# A nanobody against a bacterial helix-turn-helix regulator

The surface this binder covers is a patch of helices and connecting loops, with a mix of hydrophobic, polar and charged side chains. It belongs to a bacterial helix-turn-helix transcriptional regulator, shown here as what may be a single domain. The binder is a 114-residue nanobody, with three variable loops (CDR1 to CDR3) on a supporting framework.

Target sequence: MFFLDAVQEKRITAIFQYMLEEMQSDYLYKYDLLRNYLQLLVHEALKITPHTISIRQQNAAERITANFFERMEREFPIDSPGRQLALRAAGDYAQALAVHVNHLNHAVREVTGKSTSTHIADRILQEAKALLRHTDWPVATIANCLGFESSNYFSGFFKKQTGHAPRHVRTHVL

Starting nanobody: QVQLVESGGGLVQAGGSLRLSCAASGSISSLYRMGWYRQAPGKQRELVAAINFIDFENYADSVKGRFTLSRDNAKNTVYLQMNSLKPEDTAVYYCNVKSRGGYWGQGTQVTVSS

Modelled complex:
């Protein structure tokens, strides 16, 4: 998501106008020139993303939050019973993103209205459901993959969140 | 390296309340579990309450409904609010933190008189 100031808007508008004029021309190398105008647009967009400060709150908090979700999705899916989450706590993600954990937590809560740990828990629950339905892995193996110290801890979490024990999900459609 | 300092113990009459606190010093950017254990004379150390990296709380059956965990992330401090205390709650209470390593506090005495 991008925010434009008046100068940036004017520059981008001018590039579009040049492209529209060139599309209607009979210039022998018009498509080469159009390609160059497109490259100018790409660079104007690149100037905006990481270096633009936005009054509309399209700011560092949104960038940090987007990076958090992108990095979290790289942890999933769990594709083998020998694999564990490499990143578990919010602090692990903060370290991976090179930000302070308090900054990450504040950004995620501001942008989404939920805590970082809630988002991690929700994604873990989603994965737990998928593993229970689509694999024959023991519940203890699933718990270990998802970063729980024991299957009892995992089962308590799962029942609190879904109303059902993990074993129940395997024998019934949810 | 993390060091843990417990406080808030003491002597209280049955039915009373105490609030234990555990302040962590050092870098604790990756907290996987924080909690409280207790050890009464002649008994093994037992879990009282713990909270994990996704904020799931686990309580011993003997303290459910009476004890409540909470934490202040800004101060790296975890609290145990102990209400409706009973003589059988008398023990040394230890803070425990698991991050990349496991850390224990020195313990704080809680004594509940009849």
């Amino acid at each position: 998501m991008f925010f434009l100031d008046a100068v940036q808007e004017k520059r981008i508008t001018a590039i579009f106008q040049y492209m529209l004029e060139e599309m209607q021309s009979d210039y022998l190398y018009k498509y080469d020139l159009l390609r160059n105008y497109l490259q100018l647009l790409v660079h104007e967009a690149l100037k905006i993303t990481p270096h633009t400060i936005s009054i509309r709150q399209q700011n560092a908090a949104e960038r940090i939050t987007a990076n958090f979700f992108e990095r979290m999705e790289r942890e999933f899916p769990i594709d083998s019973p020998g694999r564990q989450l490499a990143l578990r706590a919010a602090g692990d993600y903060a370290q991976a993103l090179a930000v302070h954990v308090n900054h990450l937590n504040h950004a995620v809560r501001e942008v989404t209205g939920k805590s970082t740990s809630t988002h991690i828990a929700d994604r873990i629950l989603q994965e737990a459901k998928a593993l229970l339905r689509h694999t024959d892995w023991p519940v203890a193996t699933i718990a270990n993959c998802l970063g729980f110290e024991s299957s009892n801890y995992f089962s308590g979490f799962f029942k609190k969140q879904t109303g059902h024990a993990p074993r129940h999900v395997r024998t019934h459609v949810l | 390296q993390v060091q843990l300092v417990e406080s808030g113990g003491g002597l209280v009459q049955a039915g009373g309340s105490l609030r234990l606190s555990c302040a962590a010093s050092g870098s604790i950017s990756s907290l996987y579990r924080m909690g409280w254990y207790r050890q009464a004379p002649g008994k093994q150390r037992e879990l009282v309450a713990a909270i994990n990296f996704i904020d799931f709380e686990n309580y011993a059956d003997s303290v459910k409904g009476r004890f409540t965990l909470s934490r202040d992330n800004a101060k790296n401090t975890v609290y145990l609010q102990m209400n409706s205390l009973k003589p059988e709650d008398t023990a040394v209470y230890y803070c425990n933190v698991k991050s990349r390593g496991g850390y224990w506090g020195q313990g704080t005495q809680v004594t509940v008189s009849s």

All structures here are predicted, and every binding outcome is computed from them rather than measured. Residues are numbered sequentially along each chain, not by an antibody scheme. Each variant makes one swap in the running best nanobody and is compared with it.

## CDR1 and the base of CDR2

Q: What follows from swapping I to W at position 51, in CDR2?

A: The swap is predicted to be very damaging. Binder I51 has no steady contact with the target, and with W51 the complex cannot be modelled reliably, so contacts offer no explanation. The isoleucine may support the loop from within, where tryptophan lacks room. The starting design remains the running best.

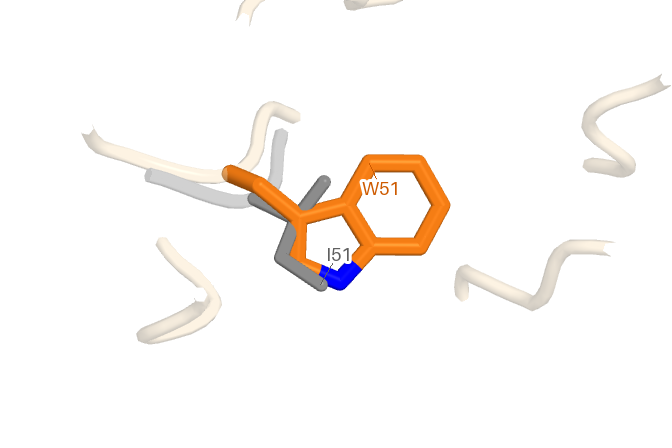
I to W at position 51, with no target residue near enough to draw; close-ups show the old side chain in gray, the new in orange and target residues in blue. Throughout, dashed lines are the polar contacts of just the one model drawn; the description keeps to bonds found in a majority of the models.

Q: How does Y to W at position 32, in CDR1, fare?

A: Predicted affinity increases, and this variant becomes the running best. Binder Y32 lies against target R88, A89 and D92 and hydrogen bonds to D92. W32 keeps the R88 contact and a bond to D92.

Elsewhere, binder N52 and F56 gain backbone hydrogen bonds with target Y153, and binder F53 reaches target I120. Lost are the links from binder S30 to the target D92 backbone, binder K98 to target E149, and binder R100 to target Q95. The larger ring may help by seating CDR2 differently.

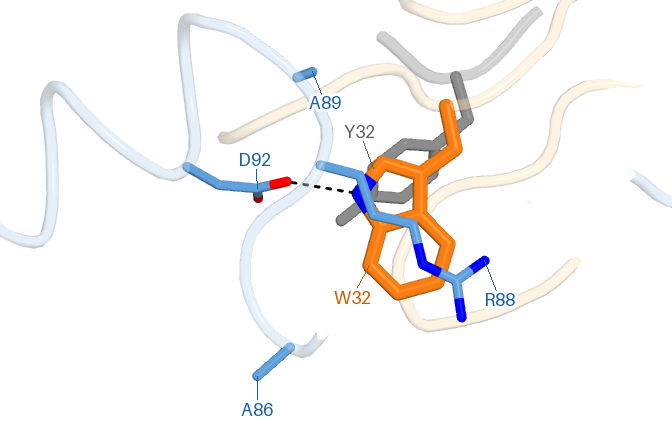
Y to W at position 32, with target A86, R88, A89 and D92.

Q: What about A to Y at position 50, in CDR2?

A: The calculation strongly disfavors it. Binder A50 only grazes target Y153, and Y50 leaves no dependable model of the complex. A space that suits a methyl group may be too tight for an aromatic ring. Alanine stays.

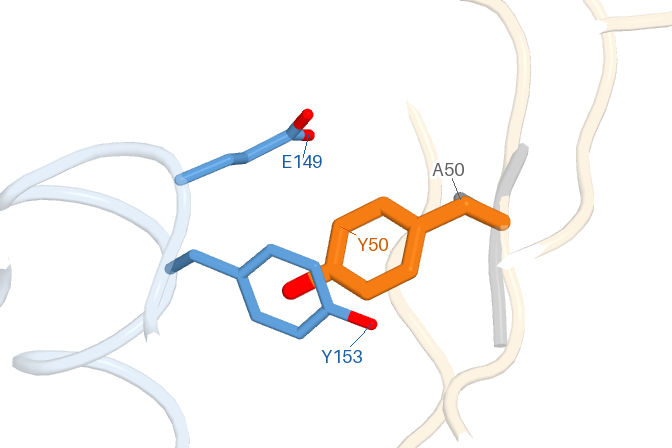
A to Y at position 50, overlaid on the earlier design's pose, with target E149 and Y153.

Q: What happens with R to Q at position 33, in CDR1?

A: This variant is predicted to bind much more tightly and takes over as the running best. Binder R33 rests against target E149 and forms a salt bridge with it, whereas Q33 makes a hydrogen bond to the same residue. The contacts alone do not explain so large a gain. Perhaps the shorter, neutral side chain fits more easily while still offering the carboxylate a partner.

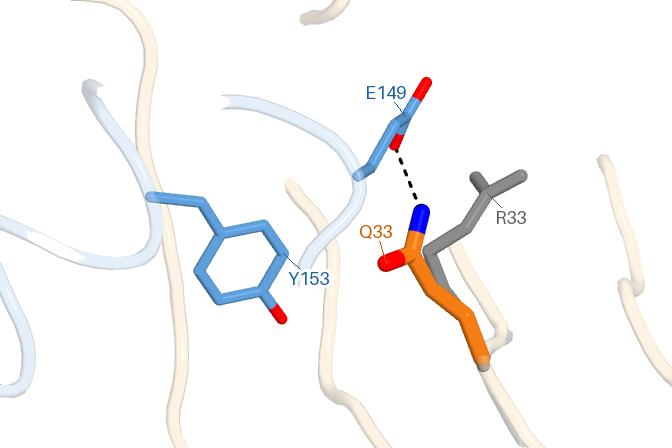
R to Q at position 33, with target E149 and Y153.

## The CDR2 loop and its flanks

Q: With W32 and Q33 in place, what does F to V at position 56, in CDR2, do?

A: Predicted affinity decreases sharply. Binder F56 spreads over target Y153, G156, F157 and K160 and has a backbone hydrogen bond with Y153. V56 retains only the packing against Y153 and F157. Binder Q33 and framework Y37 both lose their bonds to target E149, although Q33 moves onto target Y153 and binder I54 reaches target I124. Valine seems too small to cover this helix face, and F56 is kept.

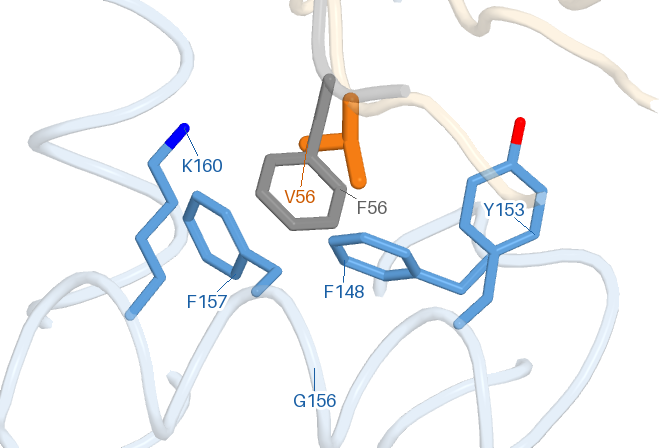
F to V at position 56, with target F148, Y153, G156, F157 and K160.

Q: How does the calculation treat I to M at position 54, in CDR2?

A: It is heavily disfavored. Binder I54 sits in a hydrophobic pocket formed by target I120, A121, F148 and F157, while the M54 variant cannot be placed on the target with confidence. Methionine is also nonpolar, but longer, unbranched and more flexible, which suggests that shape matters here. The swap is dropped.

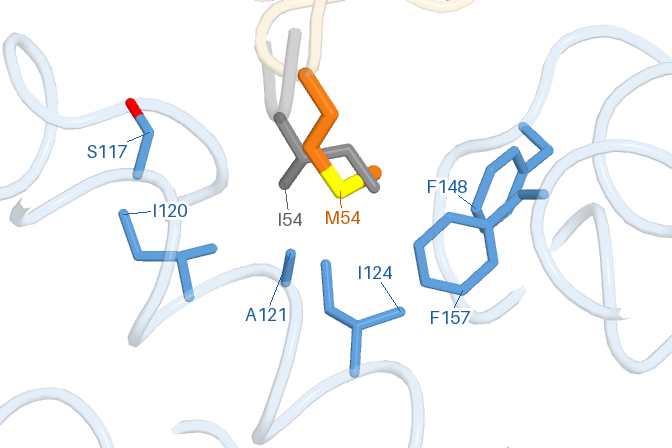
I to M at position 54, with target S117, I120, A121, I124, F148 and F157.

Q: What is the effect of R to F at position 100, in CDR3?

A: The variant is predicted to bind far more weakly. Binder R100 forms a salt bridge with target D92 and a hydrogen bond to the backbone of target A86. F100 merely brushes A86. A phenyl ring has neither the charge nor the donors that these partners appear to need, so arginine remains.

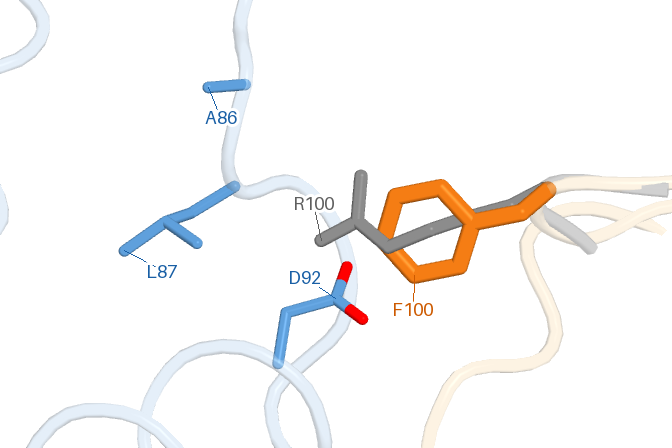
R to F at position 100, with target A86, L87 and D92.

Q: What comes of N to D at position 58, in CDR2?

A: Predicted affinity decreases. Both side chains lie against target Y153, but with D58 the hydrogen bonds from binder Q33 and Y37 to target E149 disappear. As the shape hardly changes, the likely cause is the new negative charge, on a part of the binder that faces an acidic residue. The running best is unchanged.

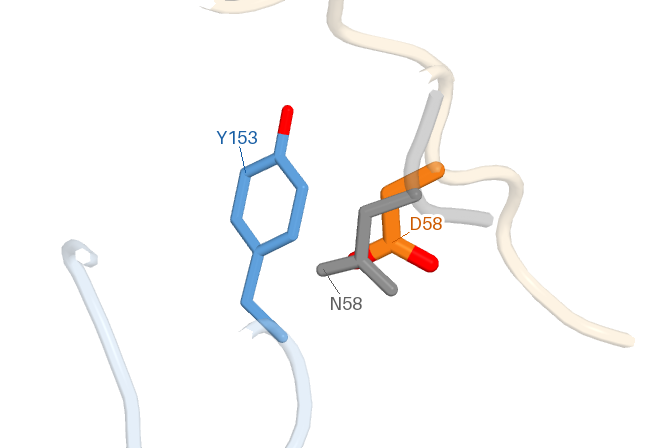
N to D at position 58, with target Y153.

Q: Now that position 33 is glutamine, what does W to Y at position 32 do?

A: The reversal is predicted to be highly damaging. Binder Y32 hydrogen bonds to target D92, as W32 does, and extends its packing from target R88 to A89 and D92. However, binder Q33 and Y37 lose their bonds to target E149, and binder F53 leaves target G147. Again the ring at 32 seems to influence how the rest of the binder sits, and tryptophan is retained.

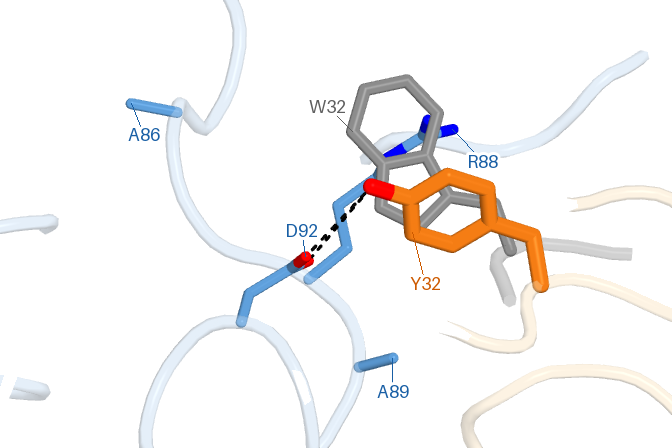
W to Y at position 32, with target A86, R88, A89 and D92.

## CDR2 against the target helices

Q: How does N to F at position 58 turn out?

A: The calculation favors it, making this variant the running best. Binder N58 touches only target Y153, while F58 covers both N152 and Y153. Binder L47, in the framework, also comes against Y153. A broad, uncharged ring probably helps enclose that tyrosine.

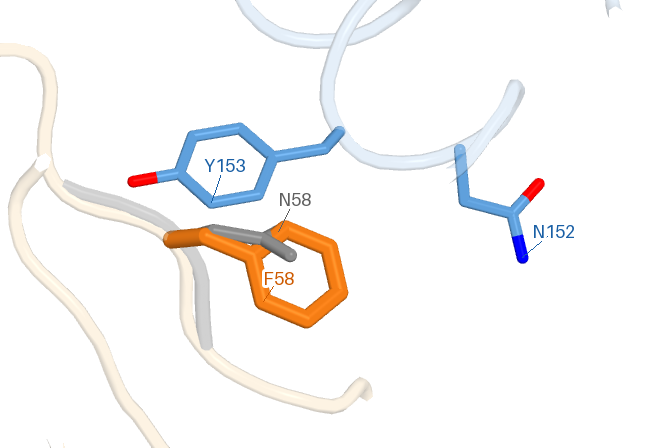
N to F at position 58, with target N152 and Y153.

Q: In the design carrying F58, what follows from I to W at position 54?

A: Predicted affinity falls steeply. Binder I54 fits among target I120, A121, F148 and F157, but W54 yields no trustworthy bound arrangement. Together with the methionine result, this suggests a pocket suited to a compact, branched side chain. Isoleucine stays.

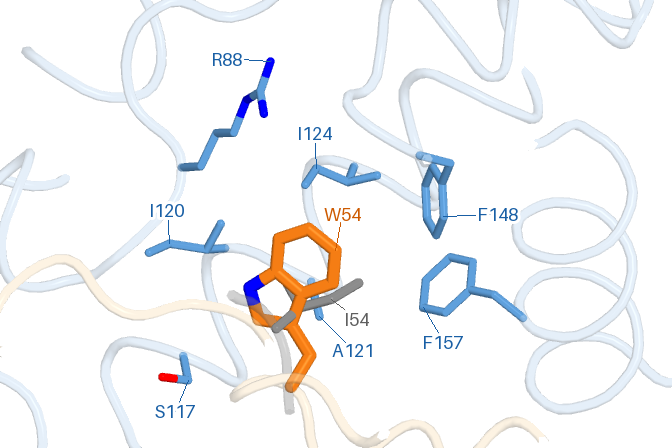
I to W at position 54, with target R88, S117, I120, A121, I124, F148 and F157.

Q: What does F to L at position 58 change?

A: Binding is predicted to be weaker. Binder L58 keeps target Y153 but no longer reaches N152. Binder L47 loses target Y153, and binder Y37 loses its bond to target E149. In exchange, binder A50 gains a backbone hydrogen bond with target Y153 and binder K98 meets target E149. Hydrophobicity alone seems not to replace the ring's breadth, so F58 is carried forward.

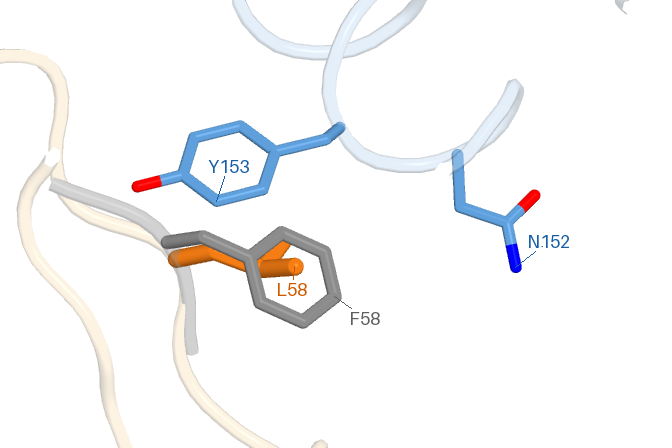
F to L at position 58, with target N152 and Y153.

Q: And F to L at position 53, in CDR2?

A: This swap is strongly disfavored by the calculation. Binder F53 nestles among target R88, A89, I120, I124 and G147, and with L53 the binder's placement becomes uncertain. The ring ties together segments that are far apart in the target's sequence, a span leucine may be unable to fill. Phenylalanine remains.

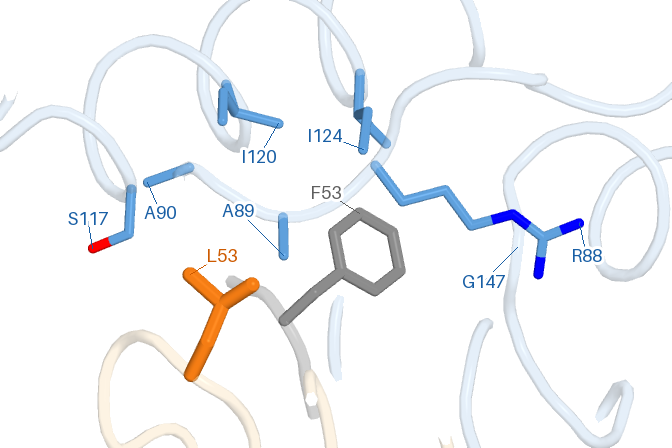
F to L at position 53, overlaid on the earlier design's pose, with target R88, A89, I120, I124 and G147.

## Polar positions in CDR2 and CDR1

Q: What is the result of D to N at position 55, in CDR2?

A: It is predicted to be tolerated, with essentially no change. Binder D55 and N55 each hydrogen bond to target S117, so the negative charge appears dispensable. The running best keeps D55.

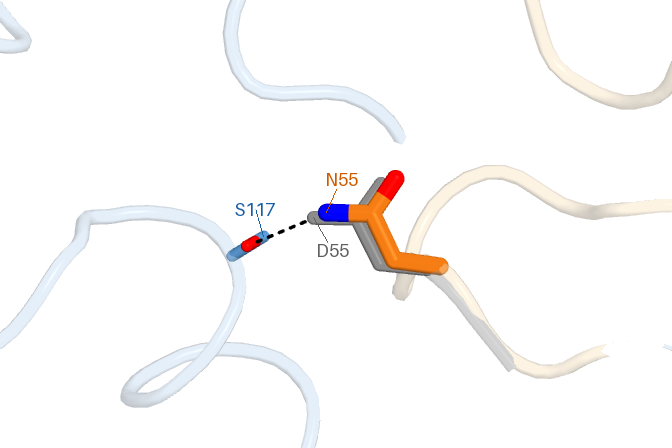
D to N at position 55, with target S117.

Q: How does N to L at position 52, in CDR2, compare?

A: Predicted affinity decreases greatly. Binder N52 lies against target Y153 and shares a backbone hydrogen bond with it. L52 touches both Y153 and target F148 but lacks that bond. Binder F56 also loses its bond and packing with target Y153, while binder Q33 gains both. Asparagine may hold the loop in a shape that leucine cannot, and it is kept.

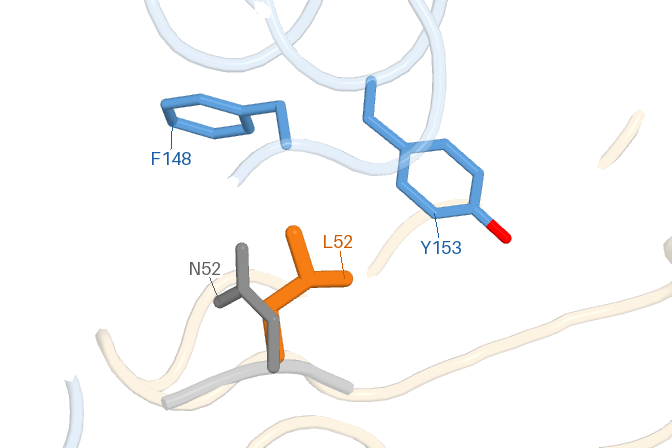
N to L at position 52, with target F148 and Y153.

Q: What happens with D to T at position 55?

A: The calculation predicts severe damage. Binder D55 bonds to target S117, whereas T55 gives no credible model of the complex. Since asparagine is tolerated, lost charge is an unlikely cause. Threonine branches next to the backbone and may not suit a turn that accepts aspartate or asparagine. The swap is discarded.

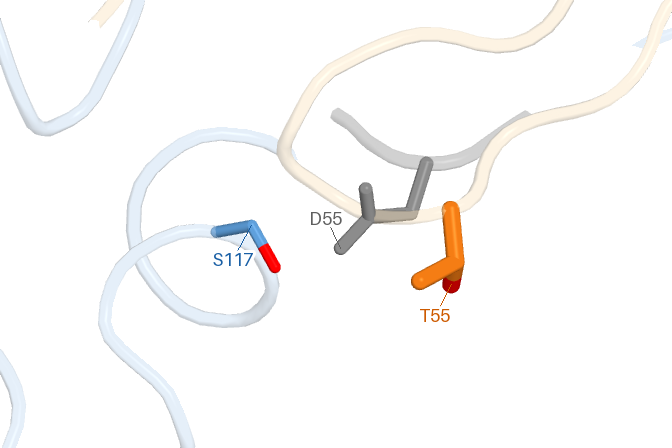
D to T at position 55, overlaid on the earlier design's pose, with target S117.

Q: What does S to N at position 30, in CDR1, do?

A: Predicted affinity stays about level. Binder S30 hydrogen bonds to the side chain and backbone of target D92. N30 lies against target G91 and D92 and bonds to D92 and Q95. The wider reach brings no clear gain, perhaps because polar bonds at an edge compete with water. The running best keeps S30.

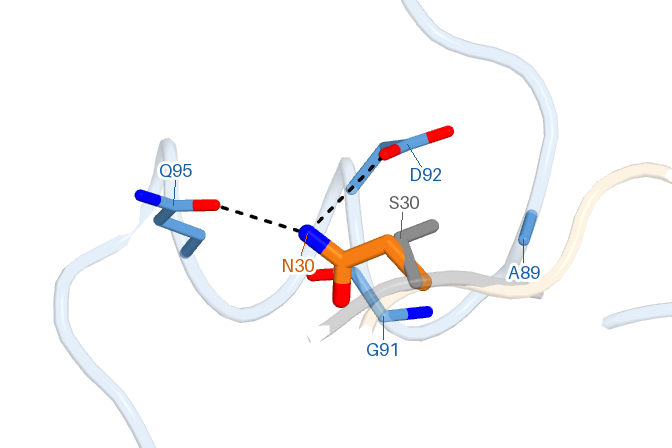
S to N at position 30, with target A89, G91, D92 and Q95.

## The whole interface

The best design overall carries Y to W at position 32, R to Q at position 33 and N to F at position 58. Its interface is modelled with confidence, and it is predicted to bind much more tightly than the starting nanobody.

Final nanobody: QVQLVESGGGLVQAGGSLRLSCAASGSISSLWQMGWYRQAPGKQRELVAAINFIDFEFYADSVKGRFTLSRDNAKNTVYLQMNSLKPEDTAVYYCNVKSRGGYWGQGTQVTVSS

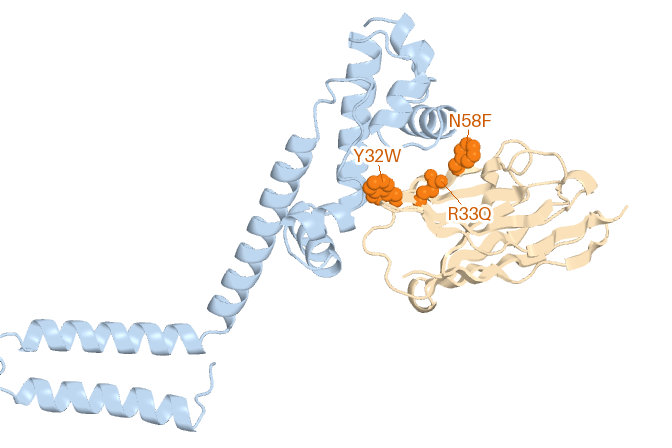
The final complex, with the target in pale blue, the binder in pale orange and the side chains that differ from the start as orange spheres.

The predictions favor a binder whose CDR2 carries a closely fitted hydrophobic center. Binder F53 bridges target R88, A89, I120, I124 and G147, and binder I54 fills the pocket lined by target F148 and F157. Binder F56 and F58 supply broad rings along the target helix bearing Y153. Around that tyrosine, the calculation prefers a small alanine at binder position 50 and asparagine at 52.

Near target R88 and D92, the predictions favor tryptophan at binder position 32 and a positively charged arginine at 100. Glutamine is preferred to arginine at 33, although in the final model the steady hydrogen bond to target E149 comes from binder Y37. Binder position 55 accepts aspartate or asparagine, and position 30 serine or asparagine.

The calculations advise against bulky aromatics at binder positions 50, 51 and 54, methionine at 54, and smaller aliphatic replacements for the rings at 53, 56 and 58. They also disfavor leucine at 52, threonine at 55, a negative charge at 58 and phenylalanine at 100.